User: What surface does this antibody Fv cover on small ribosomal subunit protein bS6 from Alphaproteobacteria?

Target: MALYEHVFLARQDIAPQQVDELLKTYKNVIESHGGKVERTENWGLRSLAYRIRKNRKAHYVLINIDAPAAAIAEMERQMRINEDILRYITIRVEKHEKEQSAMLSRPDRDDFPGKDEERPRPSRRQYEDVVEGGVE

Starting design: VH: EVQLVESGGGLVQPGGSLRLSCAASGFNFGMHNMNWVRQAPGKGLEWVGQILNKFFDYTTHYAESVKGRFTISRDDSKNSLYLQMNSLKTEDTAVYYCAREAAFIPGSLAYWGQGTTVTVSS VL: DIVMTQTPLSLSVTPGQPASISCKSSQSLLGDDGSEILNWVLQKPGQSPQRLIYEASNRASGVPDRFSGSGSGTDFTLKISRVEAEDVGVYYCMQSLELATFGQGTKLEIK

Predicted structure:
Amino acid sequence: MALYEHVFLARQDIAPQQVDELLKTYKNVIESHGGKVERTENWGLRSLAYRIRKNRKAHYVLINIDAPAAAIAEMERQMRINEDILRYITIRVEKHEKEQSAMLSRPDRDDFPGKDEERPRPSRRQYEDVVEGGVE
Amino acid sequence: EVQLVESGGGLVQPGGSLRLSCAASGFNFGMHNMNWVRQAPGKGLEWVGQILNKFFDYTTHYAESVKGRFTISRDDSKNSLYLQMNSLKTEDTAVYYCAREAAFIPGSLAYWGQGTTVTVSS
Amino acid sequence: DIVMTQTPLSLSVTPGQPASISCKSSQSLLGDDGSEILNWVLQKPGQSPQRLIYEASNRASGVPDRFSGSGSGTDFTLKISRVEAEDVGVYYCMQSLELATFGQGTKLEIK
């Protein structure tokens, strides 16, 4: 048993409900292989530094896991063959964050521009009207 | 708290080599793209290069002034960033900073280390 | 390479007065997501650089609201509504749309 922080990226064109289905699927894989999911965080649709399979954005999902290495390996194996999963990273950690993810709870909001999306963005929204404010 | 600590600077002769390290703590290092930025004495900031995270296959990019001579690498298991500098020139004399990109704002250098000094002199 | 040109290169300001720094890029900094990929960075005397502004107009955490950024395309401005003694240092604009490039820097002094 070890503690892991896992982040996966899902393709930009799937609905938030489909992201929830992916989360449920991988939580079940971990739990059926002797692990436990301590926390999940859906960070919403975010920009990518570079395109991945023609996606400019991706759904970012955090999963804090306490599991045997075999559970991690099986989850990652299933992710590699799932066409909705673009990328993933798993890192072994010594402890999970006790509060909401540091990326969400930091005073520096520049790491989470999606929380600011509920209000109009500065001037760029005037040019594009196709980007709806919102929940991700 | 986010901390970035550079080390490995020193005096080296032209044509020599030096390896810089940056130790990271207080954040999930593997989630972030990392950069090196330098500042020659009395001069402005100059971007040296970057290394992306595993999502982007650890891809590297370099300023033209260092391409072919410098190599950026990282070891996520050690929360460490490296700069291997070869064929050093006197023009490479500078303070070298390690900088972390914001997770969701690519290229934005949100946190900086204290810097380590490299002097290339005969 | 995208060239970043700052004006002025030096400012001397009476405390309490406004200051304005211009940054021009050789190419548009508009990113694929509609954001402007322009940052402002301050280096105070004897200190490491610190980010002030990201995406042209957003203040980084802990940055006083007397700092504001604006602009789009190729023309960007950093304004300080009331300069304080602690604002001395060198201000850089930086693009990160294509690799990364800094402007030359603008030295702000108190007179």
């Amino acid at each position: 048993m070890a503690l892991y922080e896992h982040v996966f990226l899902a393709r930009q064109d799937i609905a938030p409900q489909q992201v929830d289905e992916l989360l449920k699927t991988y939580k079940n894989v971990i739990e059926s292989h002797g692990g436990k999911v301590e926390r999940t965080e859906n960070w919403g649709l975010r920009s990518l530094a570079y395109r991945i399979r023609k996606n400019r954005k991706a759904h970012y999902v955090l999963i804090n896991i306490d599991a045997p290495a075999a559970a991690i390996a099986e989850m990652e194996r299933q992710m590699r063959i799932n066409e909705d999963i673009l990328r993933y990273i798993t890192i072994r950690v010594e402890k999970h964050e006790k509060e909401q993810s540091a990326m969400l709870s930091r005073p520096d909001r520049d790491d989470f521009p999606g929380k600011d999306e509920e209000r109009p963005r500065p001037s760029r929204r005037q040019y594009e009207d196709v980007v709806e404010g919102g929940v991700e | 708290e986010v901390q970035l600590v550079e080390s490995g600077g020193g005096l080296v002769q032209p044509g020599g080599s030096l390896r810089l390290s940056c130790a990271a703590s207080g954040f999930n290092f593997g989630m972030h793209n990392m950069n090196w930025v330098r500042q020659a004495p009395g001069k402005g900031l100059e971007w040296v290069g970057q290394i992306l995270n595993k999502f982007f296959d650890y891809t590297t990019h370099y300023a033209e002034s260092v391409k072919g001579r410098f190599t950026i690498s990282r070891d996520d298991s050690k929360n460490s960033l490296y700069l291997q500098m070869n064929s050093l020139k006197t023009e490479d004399t500078a303070v070298y900073y390690c900088a972390r990109e914001a997770a969701f704002i690519p290229g934005s250098l949100a946190y900086w280390g204290q810097g380590t000094t490299v002097t290339v002199s005969s | 390479d995208i060239v970043m040109t700052q004006t002025p290169l030096s400012l001397s300001v009476t405390p309490g007065q406004p200051a304005s720094i211009s940054c021009k890029s050789s190419q548009s900094l508009l990113g694929d997501d509609g954001s402007e990929i322009l940052n402002w960075v301050l280096q105070k005397p004897g200190q490491s650089p610190q980010r002030l502004i990201y995406e042209a107009s957003n203040r980084a955490s802990g940055v006083p609201d007397r700092f504001s950024g604006s602009g789009s395309g190729t023309d960007f401005t950093l304004k300080i509504s009331r300069v304080e003694a602690e604002d001395v240092g060198v201000y850089y604009c930086m693009q990160s749309l294509e690799l990364a490039t800094f402007g030359q820097g603008t030295k702000l002094e108190i007179k």

Model: The modeled site spans beta strands bearing hydrophobic side chains, neighboring loops and a highly charged C-terminal stretch, although the starting design itself cannot be placed reliably. All structures and binding effects here are computed estimates, untested by experiment. Numbering runs sequentially along each chain rather than following an antibody scheme.

User: What does VL N58V do in CDR-L2?

Model: Predicted binding is essentially unchanged. Valine rests against target R119, but the uncertain starting pose allows no comparison with asparagine. The start remains the baseline, the best design so far, on which each new mutation is made.

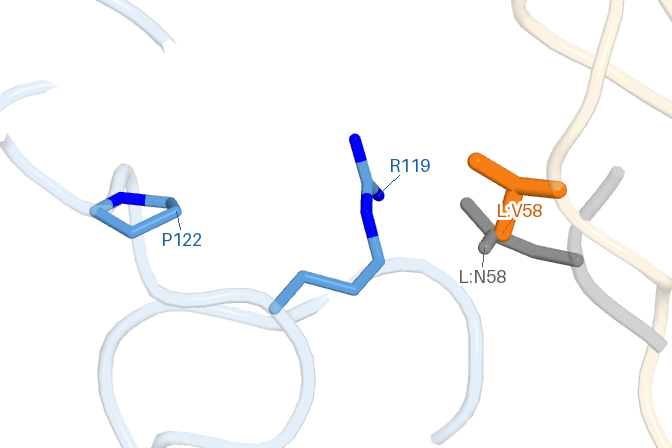
VL N58V with target R119 and P122, showing the old side chain in gray, the new in orange and target residues in blue. Throughout, dashed lines are the polar contacts of just the one model drawn; some don't hold up in repeat predictions, and the text doesn't count them.

User: And VH A102T in CDR-H3?

Model: It reduces predicted binding and is dropped. Neither version has a dependable pose, so contacts cannot explain why.

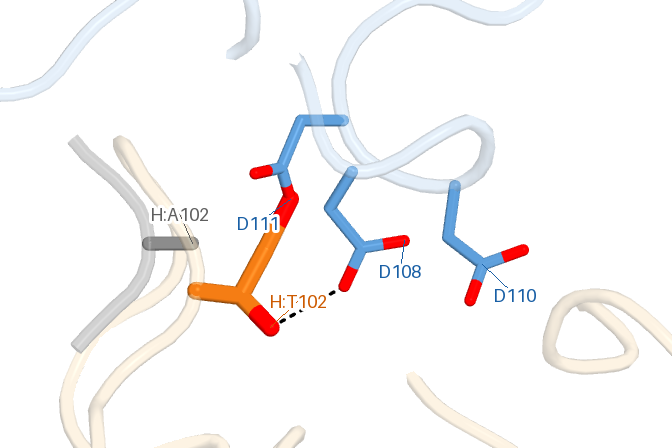
VH A102T with target D108, D110 and D111.

User: How does VH F56R fare in CDR-H2?

Model: Predicted binding is reduced, so the baseline stays. A flexible, positively charged side chain may be a poor substitute for a ring here, but both poses are too uncertain to say.

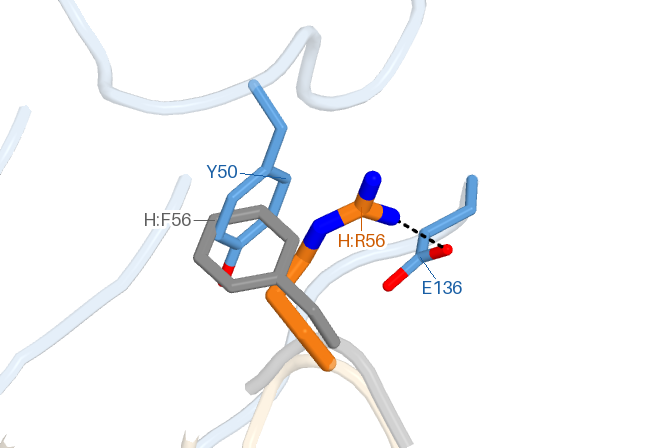
VH F56R with target Y50 and E136, the old binder laid onto the new pose.

User: What about VH F56Y?

Model: Predicted binding is greatly improved, and this variant becomes the baseline. The previously uncertain complex now has a defined pose, with tyrosine lying against target loop residues L48, A49, Y50 and I52 and hydrogen bonding to the backbone of A49. Tyrosine adds only a hydroxyl to phenylalanine, so that bond plausibly anchors the ring against the loop.

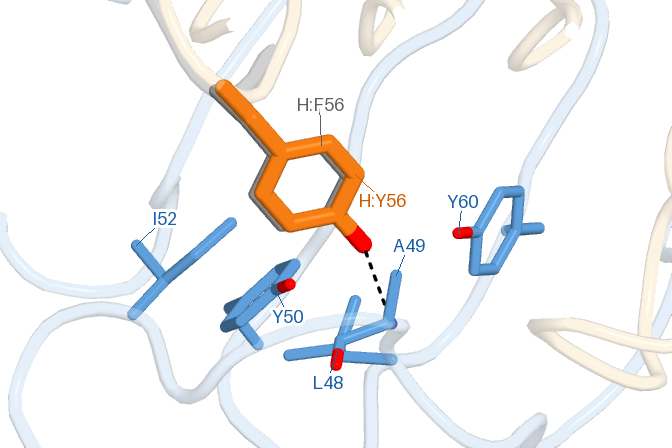
VH F56Y with target L48, A49, Y50 and I52.

User: What happens with VH M31D in CDR-H1?

Model: Predicted binding is sharply reduced. Methionine contacts V7 and I89 on the target's strands, whereas the aspartate variant cannot be placed reliably. Burying a short, charged side chain against these hydrophobic residues is probably costly. Methionine stays.

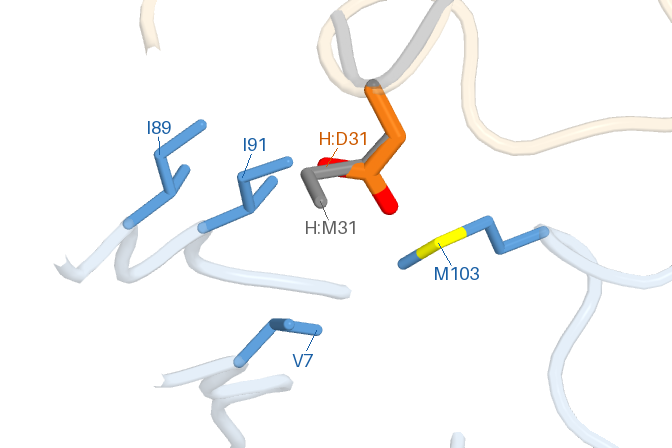
VH M31D laid onto the baseline pose, with target V7, I89, I91 and M103.

User: And VH N33W, in the same loop?

Model: This mutation greatly reduces predicted binding and is discarded. Asparagine only grazes target A49, and with tryptophan the pose becomes uncertain. The bulky ring may not fit, since a light contact need not mean spare room.

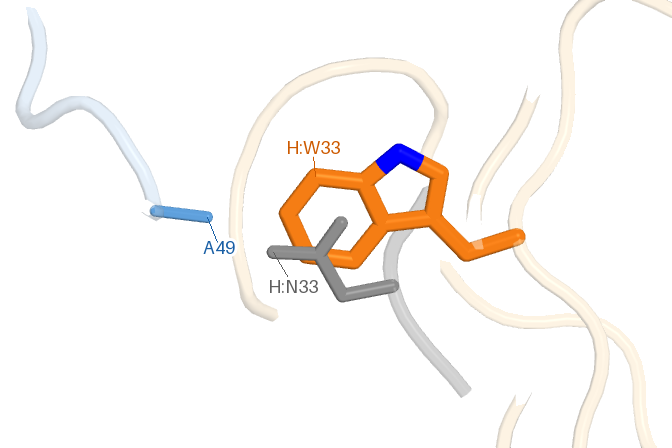
VH N33W with target A49.

User: How does VH Y56L compare with the baseline?

Model: Predicted binding is much reduced. Leucine still touches target A49 and I52 but loses L48, Y50 and the backbone hydrogen bond. The pose shifts, and a new salt bridge between VH D57 and target R87 apparently cannot compensate. Tyrosine is kept, and its advantage over phenylalanine, arginine and leucine suggests that ring and hydroxyl both matter.

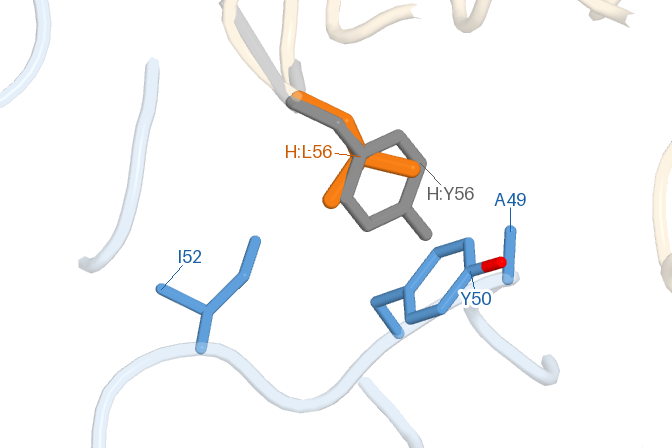
VH Y56L with target A49, Y50 and I52, the old binder laid onto the new pose.

User: What does VH F55Y do next door?

Model: It strongly reduces predicted binding, so phenylalanine stays. That ring sits among target strand residues V7, L9, R87, Y88 and I89, while its backbone hydrogen bonds to R87. The tyrosine variant has no reliable pose. Its hydroxyl may crowd this patch or be buried without a partner, so the same addition can have opposite effects at adjacent positions.

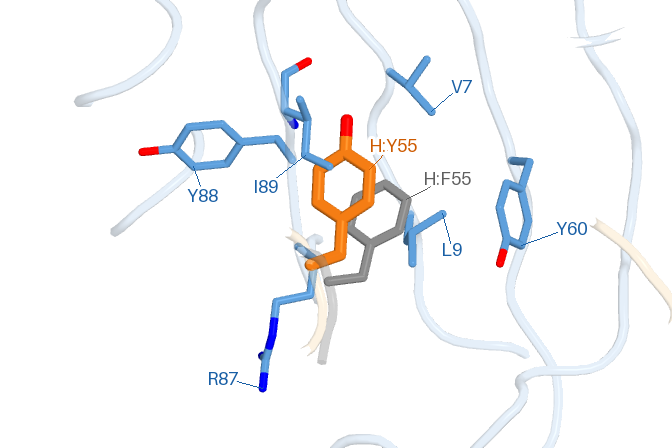
VH F55Y laid onto the baseline pose, with target V7, L9, R87, Y88 and I89.

User: What about VH G30A in CDR-H1?

Model: Predicted binding is improved, and the mutation joins VH F56Y in the baseline. Glycine just brushes target I89, while alanine meets target I91 in a shifted pose. The methyl group probably adds hydrophobic contact with the strand and may also restrain the loop.

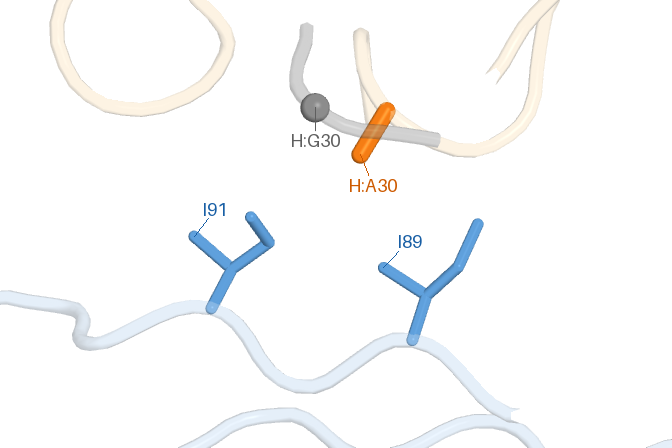
VH G30A with target I89 and I91.

User: And nearby VH N28M?

Model: This variant improves predicted binding and becomes the baseline. Asparagine's hydrogen bond to target E5 gives way to methionine packing against both E5 and V7. An exposed hydrogen bond competes with water, so covering more nonpolar surface may be worth more here.

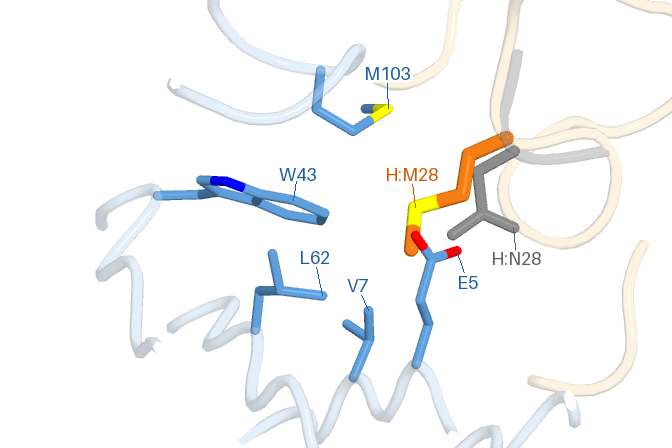
VH N28M with target E5, V7 and W43.

User: What comes of VL S96T in CDR-L3?

Model: Predicted binding is about the same, and serine is retained. Its backbone hydrogen bonds to target R124, whereas threonine makes no consistent contact. VH Y56 also loses touch with target V130. These contacts with the C-terminal stretch may contribute little.

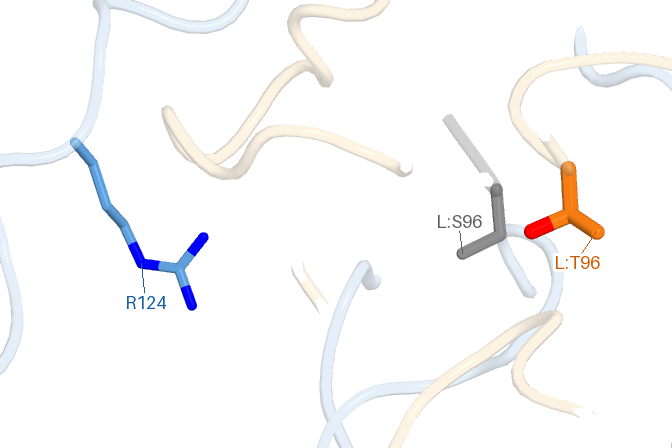
VL S96T with target R124.

User: How does VH M31I fare?

Model: It leaves predicted binding roughly unchanged, so the baseline holds. Methionine now contacts target V7, W43, Y60 and M103. Isoleucine keeps only V7 and W43, and VH I105 loses contact with target D110. Taken with the aspartate variant, this suggests that hydrophobic character matters more here than exact shape.

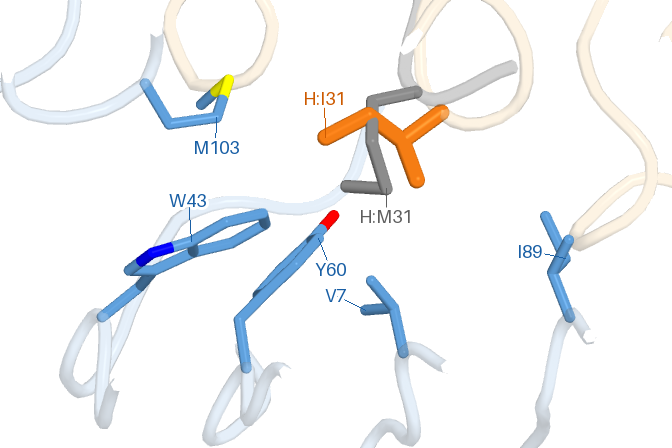
VH M31I with target V7, W43, Y60 and M103.

User: What about VH F55M?

Model: Predicted binding is reduced, and the mutation is set aside. Methionine preserves the backbone hydrogen bond and most of phenylalanine's contacts but loses target Y88. The pose shifts, separating VH M31 and VH F104 from target M103, and VH Y56 from target V130. In exchange, VH P106 reaches target S47 and VL D32 gains a backbone hydrogen bond to target R56. Since tyrosine also falls short, this patch seems to prefer a rigid, wholly nonpolar ring.

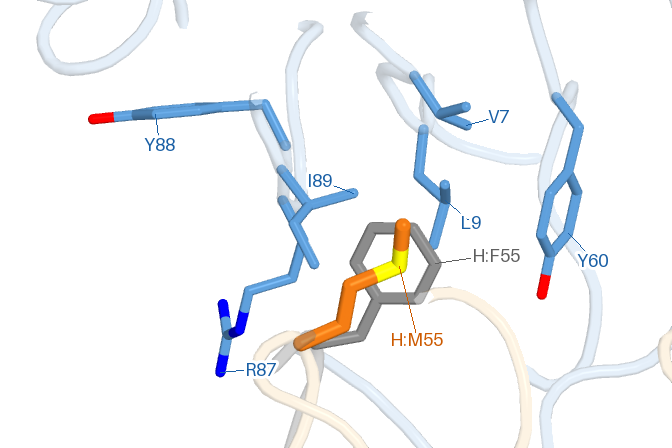
VH F55M with target V7, L9, R87, Y88 and I89.

User: And VH F104E in CDR-H3?

Model: Predicted binding is effectively unchanged, though the pose is different. Phenylalanine lies against target R46, Y60, M103 and F112. Glutamate instead forms a salt bridge with target R46, a hydrogen bond to the backbone of S47 and a backbone-to-backbone bond with R109. These polar interactions may offset the lost aromatic packing. The baseline keeps phenylalanine.

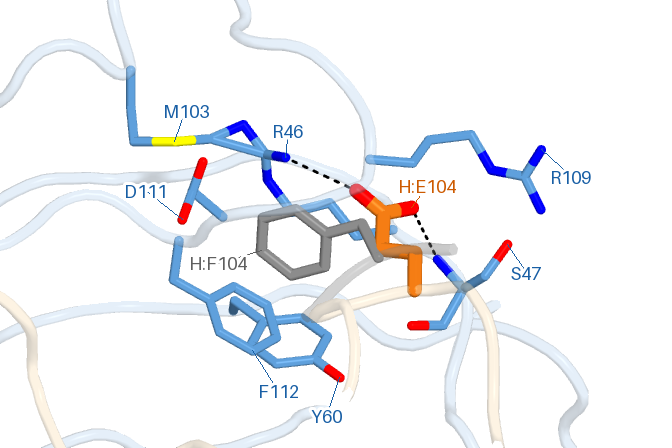
VH F104E with target R46, S47, Y60, M103, R109 and F112.

User: Which design ranks best overall?

Model: The variant carrying VH N28M, G30A and F56Y. Its predicted binding is greatly improved over the start, and its interface is modeled with confidence.

Its sequence: VH: EVQLVESGGGLVQPGGSLRLSCAASGFMFAMHNMNWVRQAPGKGLEWVGQILNKFYDYTTHYAESVKGRFTISRDDSKNSLYLQMNSLKTEDTAVYYCAREAAFIPGSLAYWGQGTTVTVSS VL: DIVMTQTPLSLSVTPGQPASISCKSSQSLLGDDGSEILNWVLQKPGQSPQRLIYEASNRASGVPDRFSGSGSGTDFTLKISRVEAEDVGVYYCMQSLELATFGQGTKLEIK

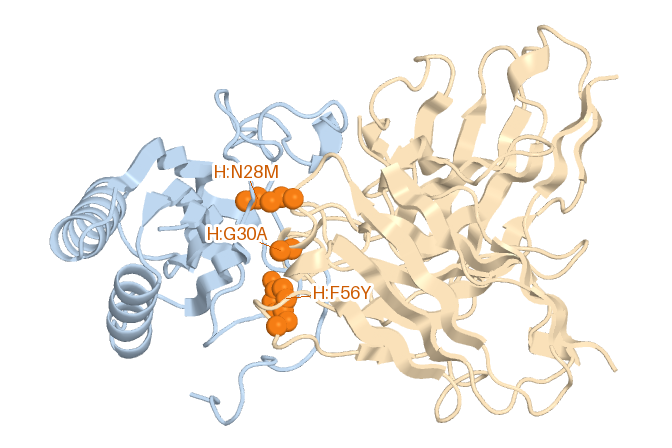
The whole final complex, with the target pale blue, the binder pale orange and side chains that differ from the start as orange spheres.

User: What does this target want from a binder?

Model: The predictions favor two distinct aromatics in CDR-H2: phenylalanine at VH 55 on the target's hydrophobic strands, and tyrosine at VH 56, bonding to the loop backbone at target A49. In CDR-H1 they favor nonpolar side chains facing the strands, with methionine at VH 28, alanine at VH 30 and methionine or isoleucine at VH 31. VH 104 accepts either phenylalanine or glutamate, in different poses.

Complementary charges surround this core in the model, though no variant probes them directly. VH R100 pairs with target D108 and D111, VH E101 with target R124, VL D32 with target R51 and R56, and VL R51 with target D108 and D110.

The predictions argue against aspartate at VH 31, tryptophan at VH 33, tyrosine or methionine at VH 55, and phenylalanine, leucine or arginine at VH 56. Threonine at VH 102 is also disfavored, though that comparison rests on the uncertain starting complex.